# Tuning a minibinder against a Daphnia fatty-acid binding domain

The target is a lipocalin/cytosolic fatty-acid binding domain-containing protein from Daphnia.

Target sequence: MTKFEGTFTNFKNEKLDEFYSAIGIPWVARKMMTASSPTIEISKKDDKWTIKTSTLMSSTSNTFQLGEEYEETMMGGRSIKNTATVEDNKMTISSQSDRGKSQRVMEFSDDGFIMTMTHEKTDIVAVRHFKRT

Starting binder, a 93-residue minibinder: SVKDKAIERIEQLISLFKEIGASDDALEMAFQVRGIVRAMEEQASLEALLSVLDRMLEKAEEVKENPEKLDKAIKPAQDRIIFILMLYYRSQN

Computed backbone of the complex, before any changes:
């Protein structure tokens, strides 16, 4: 039985700076995004999911239903359009922005989740590791 | 002004980086930091950045005859700049 709800803190990343560089994120933004160790809070009430992302710089919250497109505001005021789905122990967030299509696959366990990040413009695959706190 | 001094230090860094053939990554950092400093009004952040820029220039000059050592020499200052900017951005929230 997969528990998606909880509080999770980023503690390890792989190829994240390379990934952001390949999709055209400028130096300062790239380094800030890579240096950010976000805390993610996931909750669910009825059919509504809420994901709150907190970093040193900011905190954002998005409430959505699975399969329904929602907007997420990124650092710098940029907006991306997301659709989230859940299957087995995985939540997949499929995204569209002016930089192209991307995907974040979050594979959950009792210990936390691993987020695998892909983008249509690169073969580089980034991984962010989150521990349940 | 502290802003004028910070801009002067980053311009000195850009000039040195071009002279010694620093990486495109180092030059991009310098150009972007210059743009951010130009738009910044918070005095504390400007003073913190000026201090780090002074240190970065000192480290870059120490290795200017060995440009292959530049990235390692300036990395701590680059990390500090990012930390200062993260706190500055938070204060604008």
């Amino acid at each position: 039985m997969t528990k998606f709800e909880g509080t999770f803190t980023n503690f390890k990343n792989e190829k994240l700076d390379e990934f952001y560089s390949a999709i055209g994120i400028p130096w300062v933004a790239r380094k800030m995004m890579t240096a950010s160790s976000p805390t993610i809070e996931i909750s669910k009430k009825d059919d509504k999911w809420t994901i709150k992302t907190s970093t040193l710089m900011s905190s954002t919250s998005n409430t959505f239903q699975l399969g329904e497109e929602y907007e997420e505001t990124m650092m710098g005021g940029r907006s991306i359009k997301n659709t989230a789905t859940v299957e087995d122990n995985k939540m997949t967030i499929s995204s569209q922005s002016d930089r192209g299509k991307s995907q974040r696959v979050m594979e959950f366990s009792d210990d936390g989740f691993i987020m695998t990040m892909t983008h249509e413009k690169t073969d580089i695959v980034a991984v962010r590791h989150f521990k349940r706190t | 002004s502290v802003k004028d001094k910070a801009i002067e230090r980053i311009e000195q860094l850009i000039s040195l980086f071009k002279e010694i053939g620093a990486s495109d990554d180092a030059l991009e950092m310098a150009f972007q930091v210059r743009g951010i400093v130009r738009a910044m009004e918070e005095q504390a952040s400007l003073e913190a950045l000026l201090s780090v820029l002074d240190r970065m220039l000192e480290k870059a000059e120490e290795v200017k005859e060995n440009p292959e050592k530049l990235d390692k020499a300036i990395k701590p200052a680059q990390d500090r700049i990012i930390f200062i900017l993260m706190l500055y951005y938070r204060s604008q929230n």

The site centres on a target helix running from W27 to M32, with I25, P26, S36, L56, M57 and S58 nearby. Helices 2 and 4 of the binder face it. All structures and binding effects here are computed, not measured in a laboratory. Each design is compared with the baseline, the best design so far, which is initially the starting binder.

## Design 1: M86S

For M86S, predicted binding to the target is much lower. Binder M86, on helix 4, lies against target M32, A35, L56 and M57. The variant has no reliable pose, probably because small, polar serine cannot fill this largely nonpolar patch.

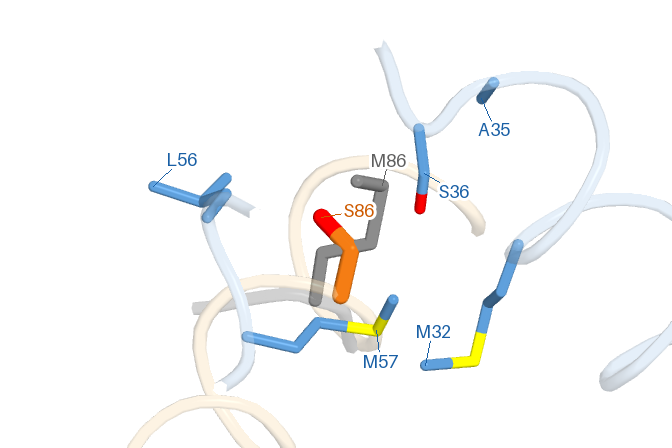
M86S overlaid on the baseline pose near target M32, A35, L56 and M57, with the old side chain gray, the new one orange and target residues blue. In every panel, a dashed line is a polar contact in that particular model; the text goes by what most predictions agree on, which may be fewer bonds.

## Design 2: Q32V

The Q32V variant has sharply decreased predicted affinity. Binder Q32, on helix 2, touches target P26 and W27 and hydrogen-bonds to the backbone of W27 and V28. Valine's side chain cannot make these bonds, which may explain why no dependable complex emerges.

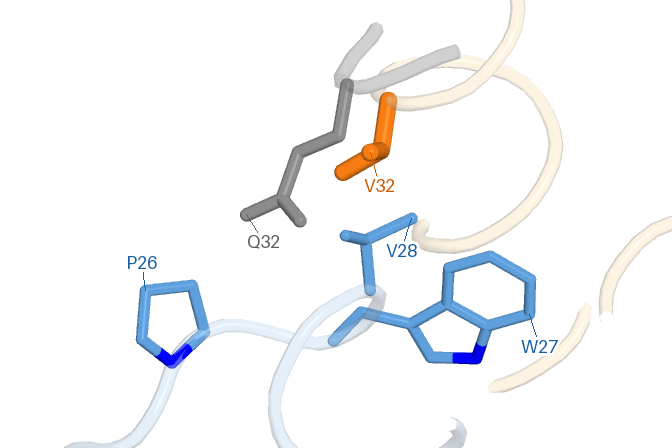
Q32V beside target P26, W27 and V28.

## Design 3: R90L

With R90L in place, the binder is predicted to underperform the baseline. On helix 4, arginine rests against target L56, whereas leucine meets M57 instead. Binder I82 also loses contact with target M32. A nonpolar neighbour evidently does not guarantee that leucine fits better than arginine's long chain.

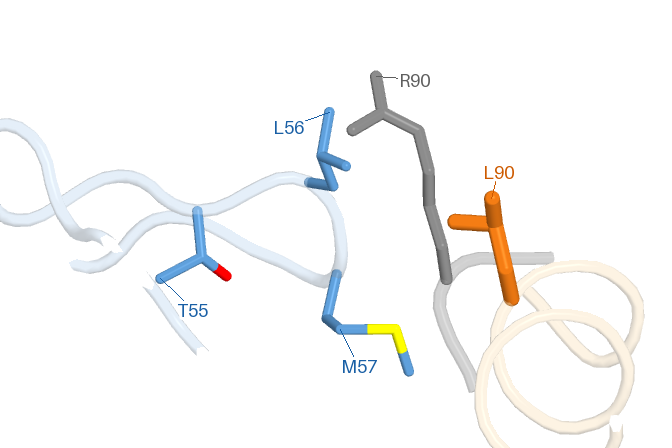
R90L beside target T55, L56 and M57.

## Design 4: D25M

Once D25M is made, the binder is expected to grip the target far more loosely. Binder D25, on helix 2, hydrogen-bonds to target W27 and forms a salt bridge with R30. Methionine keeps only a packing contact with W27, apparently poor compensation for both polar interactions.

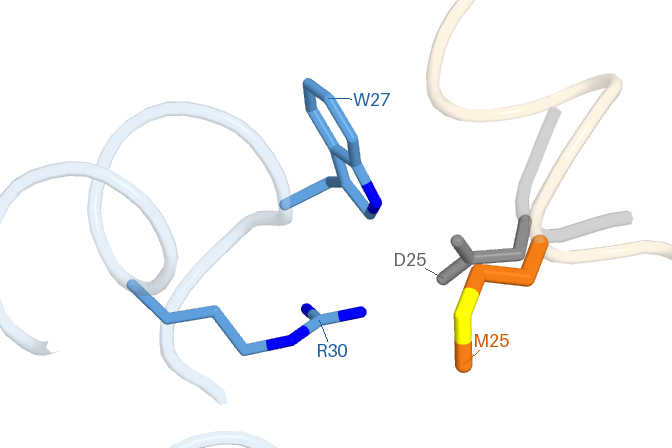
D25M beside target W27 and R30.

## Design 5: I82L

I82L is a predicted regression from the baseline. At this helix 4 position, both side chains touch target W27, V28, K31 and M32. Binder D25 gains a salt bridge to target K31 but also approaches the like-charged target D17. That repulsion or leucine's different branching could matter, but the contacts do not settle the cause.

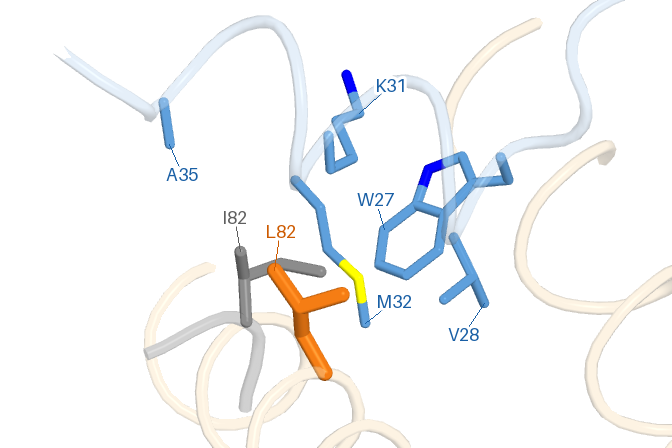
I82L among target W27, V28, K31 and M32.

## Design 6: Y89F

The predicted change in binding for Y89F is negligible. Binder Y89, on helix 4, touches target M32 and M57, and phenylalanine retains only M32. The hydroxyl seems dispensable here, but the swap is not adopted.

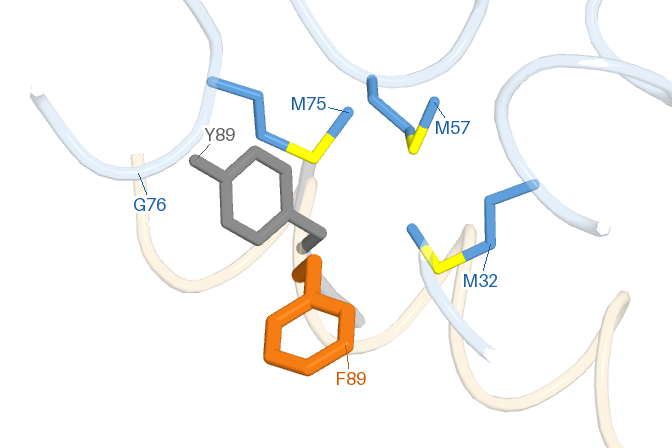
Y89F near target M32, M57, M75 and G76.

## Design 7: Q78A

For Q78A, computed binding is much lower. Alanine, like glutamine, touches target W27 from helix 4, and small packing gains appear elsewhere. However, binder D25 loses its hydrogen bond to W27. Glutamine may help hold the tryptophan in position for that bond.

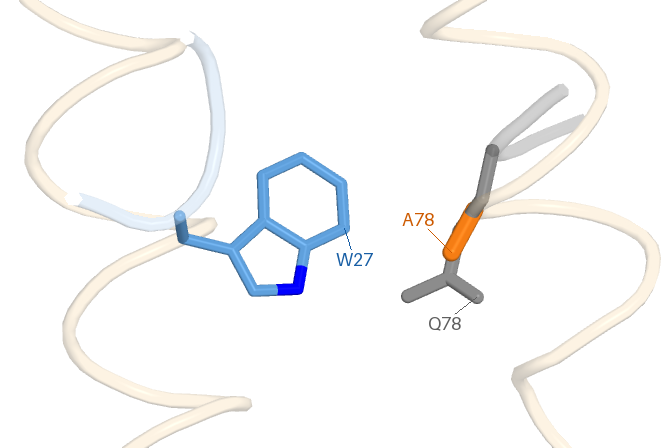
Q78A beside target W27.

## Design 8: E28M+L85A+R90K

The E28M+L85A+R90K variant shows a large decrease in predicted affinity. In the baseline, binder E28 on helix 2 touches target W27 and hydrogen-bonds to its backbone, while L85 and R90 on helix 4 meet target V28 and L56. The variant cannot be placed with confidence, and no single swap can be blamed.

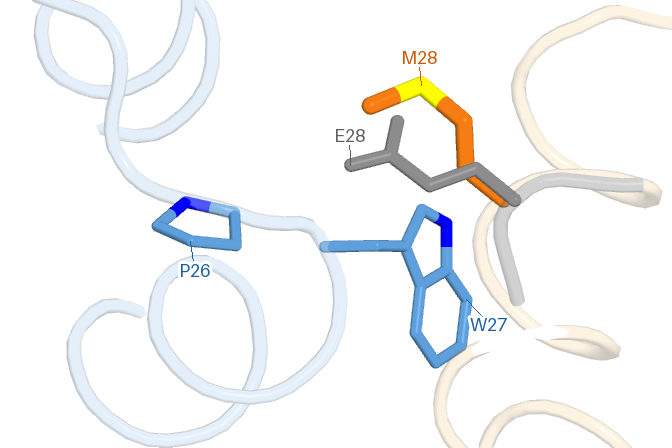
E28M overlaid on the baseline pose beside target P26 and W27.

## Design 9: Q32D

With Q32D in place, the binder is predicted to outperform the baseline. Aspartate keeps the hydrogen bonds to the backbone of target W27 and V28 and adds packing against V28. These residues begin a helix, where exposed backbone NH groups suit a negative charge, so aspartate plausibly acts as a cap.

The gain comes even though binder E28 loses its backbone bond to target W27 and binder I82 loses target M32. Q32D enters the baseline.

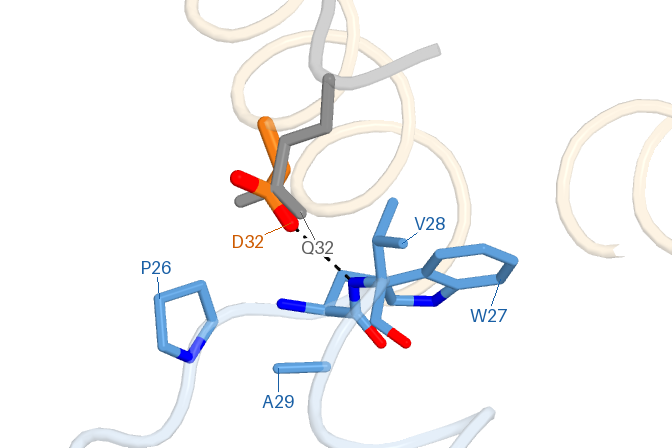
Q32D beside target P26, W27, V28 and A29.

## Design 10: L85Y

Once L85Y is made, the binder is expected to grip the target more tightly. Leucine touches only target V28, while tyrosine also reaches M32, suggesting that the ring covers more nonpolar surface. Binder Y89 trades target M32 for a hydrogen bond to the backbone of target G76, and binder D25 gains packing against target W27. L85Y is carried forward.

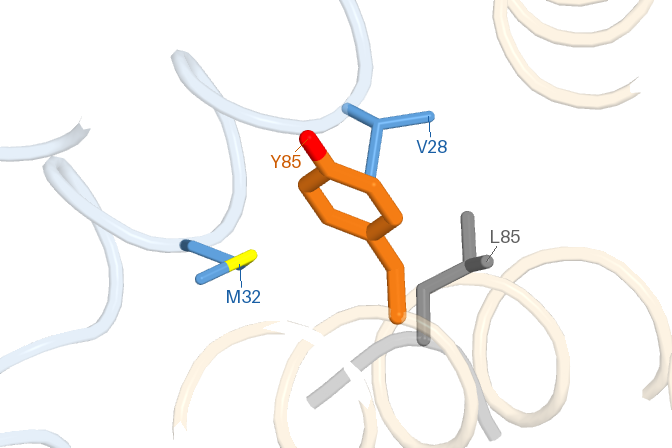
L85Y beside target V28 and M32.

## Design 11: D54E+I82V+Y85F

D54E+I82V+Y85F is a predicted improvement on the baseline. Binder position 54, on helix 3, has no lasting target contact before or after. V82 keeps target W27 and K31 and adds M32, while F85 keeps target V28 but gives up M32. Binder Y89 returns to target M32, losing its bond to G76, and binder M86 gains target L56.

Helix 4 may settle better this way, although no swap can be credited individually. All three join the baseline.

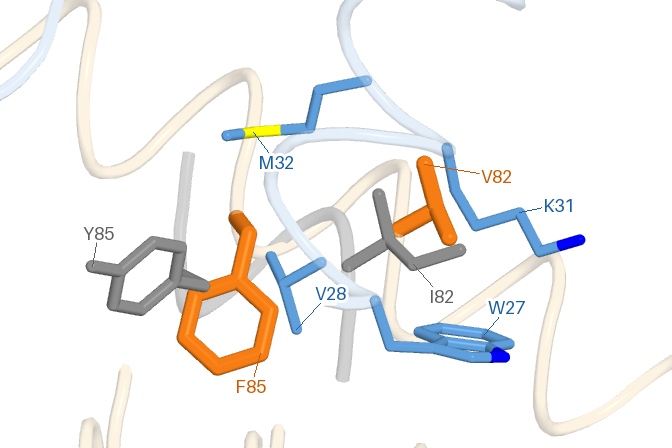
I82V and Y85F beside target W27, V28, K31 and M32.

## Design 12: M29F+V33W+L87M

The predicted change in binding for M29F+V33W+L87M is a large decrease. On helix 2, binder M29 lies against target W27 and V33 only grazes target V28; on helix 4, L87 just brushes target L56. The variant yields no trustworthy pose. Two larger rings could crowd helix 2, but this design cannot separate the swaps.

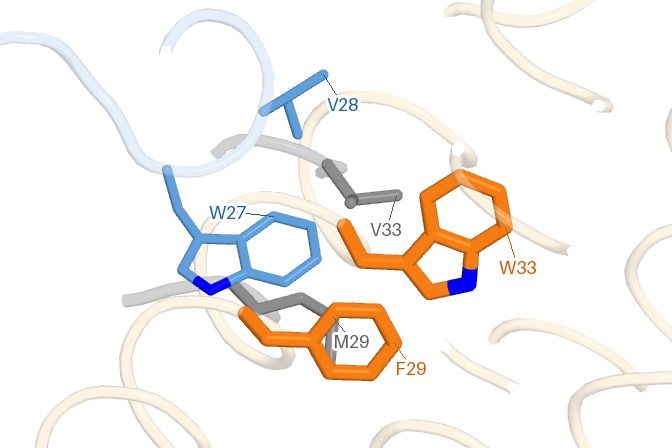
M29F and V33W near target W27 and V28.

## Design 13: D25M+M29F+V82M

For D25M+M29F+V82M, predicted binding is much lower. All three original side chains contact target W27, and the variant has no reliable placement. D25M, which removes the salt bridge to target R30, is already costly alone in design 4, so the effects of the other two swaps remain unclear.

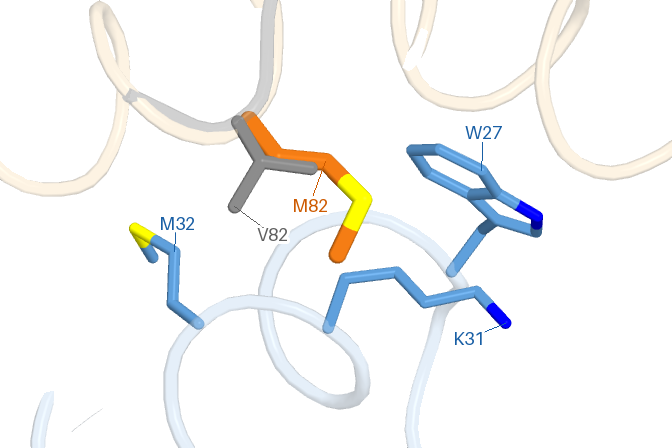
V82M overlaid on the baseline pose near target W27, K31 and M32.

## Design 14: V33W

The V33W variant has greatly decreased predicted affinity. Valine makes only marginal contact with target V28, yet tryptophan leaves no convincing complex. Its bulk probably disturbs the interface or the binder's own packing. This swap could by itself account for design 12.

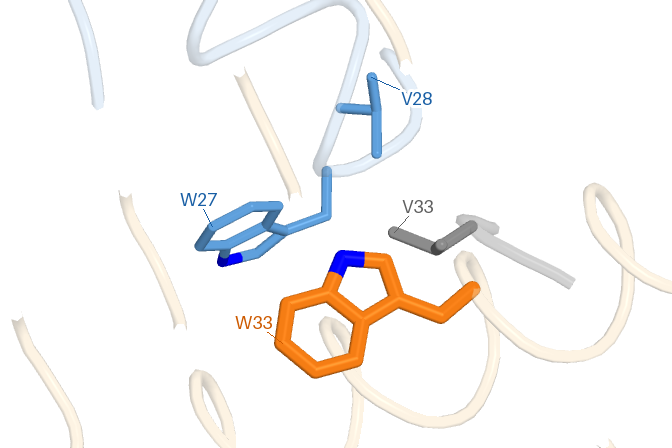
V33W near target W27 and V28.

## Design 15: D32Q

With D32Q in place, the binder is predicted to fall short of the baseline. Glutamine keeps both backbone hydrogen bonds but loses packing against target V28. Binder E28 regains its backbone bond to target W27, and binder M86 reaches target A35, without making up the difference. This reversal supports aspartate's advantage in a second background.

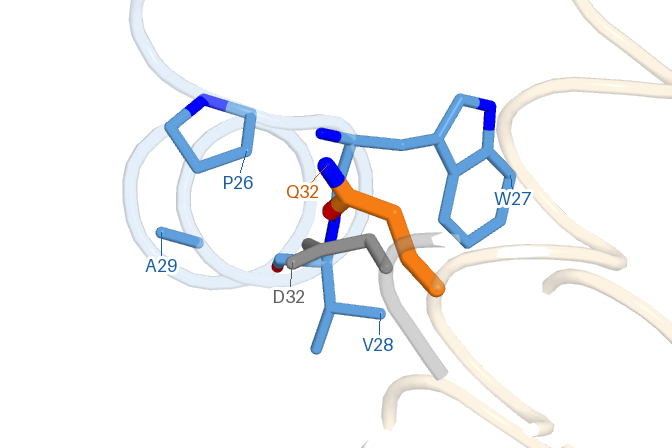
D32Q beside target P26, W27, V28 and A29.

## Design 16: Q78L

Once Q78L is made, the expected grip on the target is far looser. Glutamine's contact with target W27 gives way to an uncertain pose. Since alanine also fares badly, the position seems to need glutamine's particular shape or polarity, which nonpolar bulk does not replace.

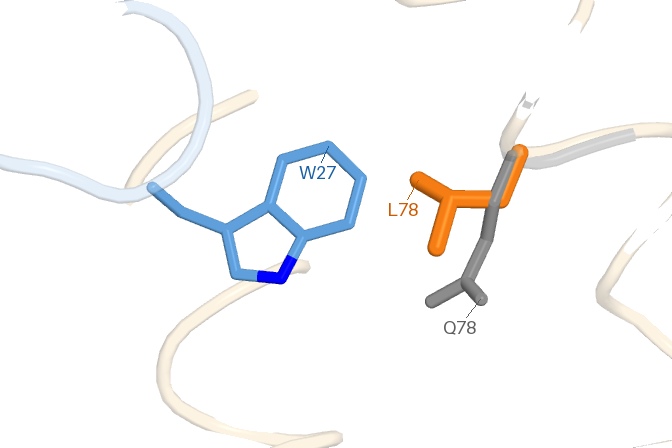
Q78L overlaid on the baseline pose beside target W27.

## Design 17: E28Q

E28Q brings no appreciable predicted change from the baseline. Binder E28 now touches target W27 and forms a salt bridge with R30, whereas glutamine only skims both. This salt bridge seems to add little, perhaps because binder D25 already pairs with that arginine. The baseline keeps E28.

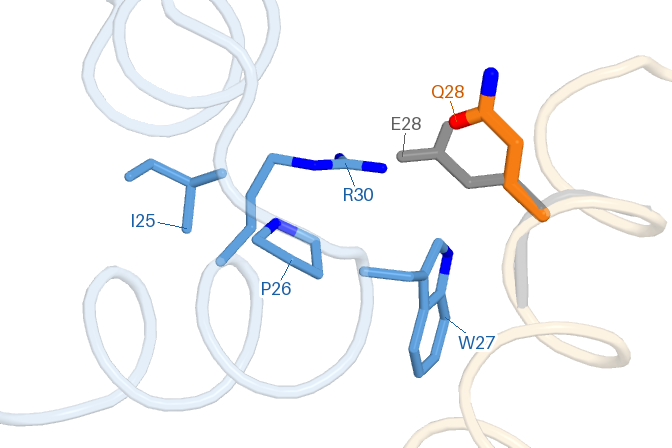
E28Q near target I25, P26, W27 and R30.

## Design 18: M86H

The predicted change in binding for M86H is a decrease. Methionine touches target M32, S36, L56 and M57, but histidine keeps only M32 and M57. Binder R90 also loses target L56, though binder D25 gains a salt bridge to target K31. Like serine, the more polar histidine probably covers this patch less well than flexible methionine.

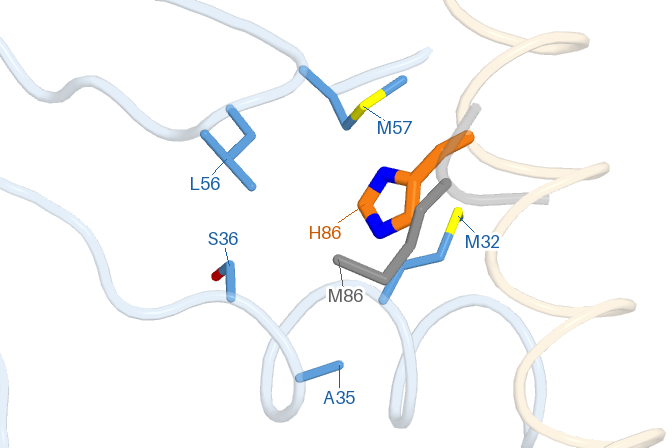
M86H among target M32, S36, L56 and M57.

## What this target wants from a binder

The best overall is design 11, which differs from the start by Q32D+D54E+I82V+L85F. It is predicted to bind far better than the starting binder, with a confidently modelled interface.

Final sequence: SVKDKAIERIEQLISLFKEIGASDDALEMAFDVRGIVRAMEEQASLEALLSVLERMLEKAEEVKENPEKLDKAIKPAQDRIVFIFMLYYRSQN

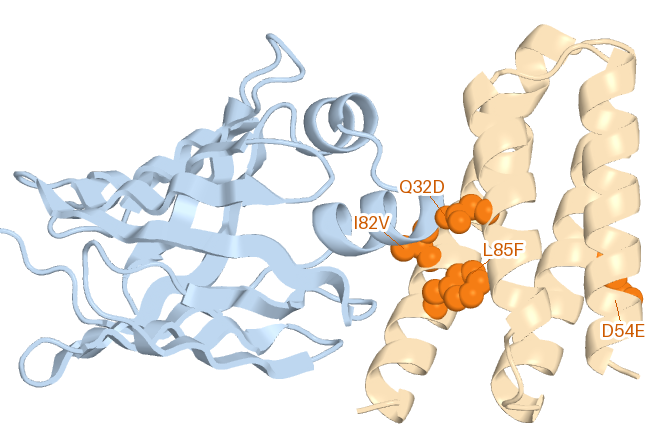
The final complex, with the target pale blue, the binder pale orange and side chains that differ from the start as orange spheres.

On binder helix 2, the predictions favor two aspartates: D25 to engage target W27 and R30, and D32 to bond with the backbone of target W27 and V28. The charge at binder position 28 appears optional. Binder M29 and I36 also touch the target helix, but neither is tested alone.

On helix 4, they favor Q78 against target W27, an aromatic ring at 85 against target V28, and methionine at 86 across target M32, L56 and M57. Binder position 82 holds valine in the best design, though its separate contribution is unknown. R90 is preferred over leucine, and either tyrosine or phenylalanine serves at 89 in the starting background.

The swaps to avoid, by these predictions, put nonpolar side chains at binder positions 25, 32 or 78, polar ones at 86, leucine at 82, or tryptophan at 33. The favored binder combines well-placed polar groups around target W27 with close nonpolar packing beside it.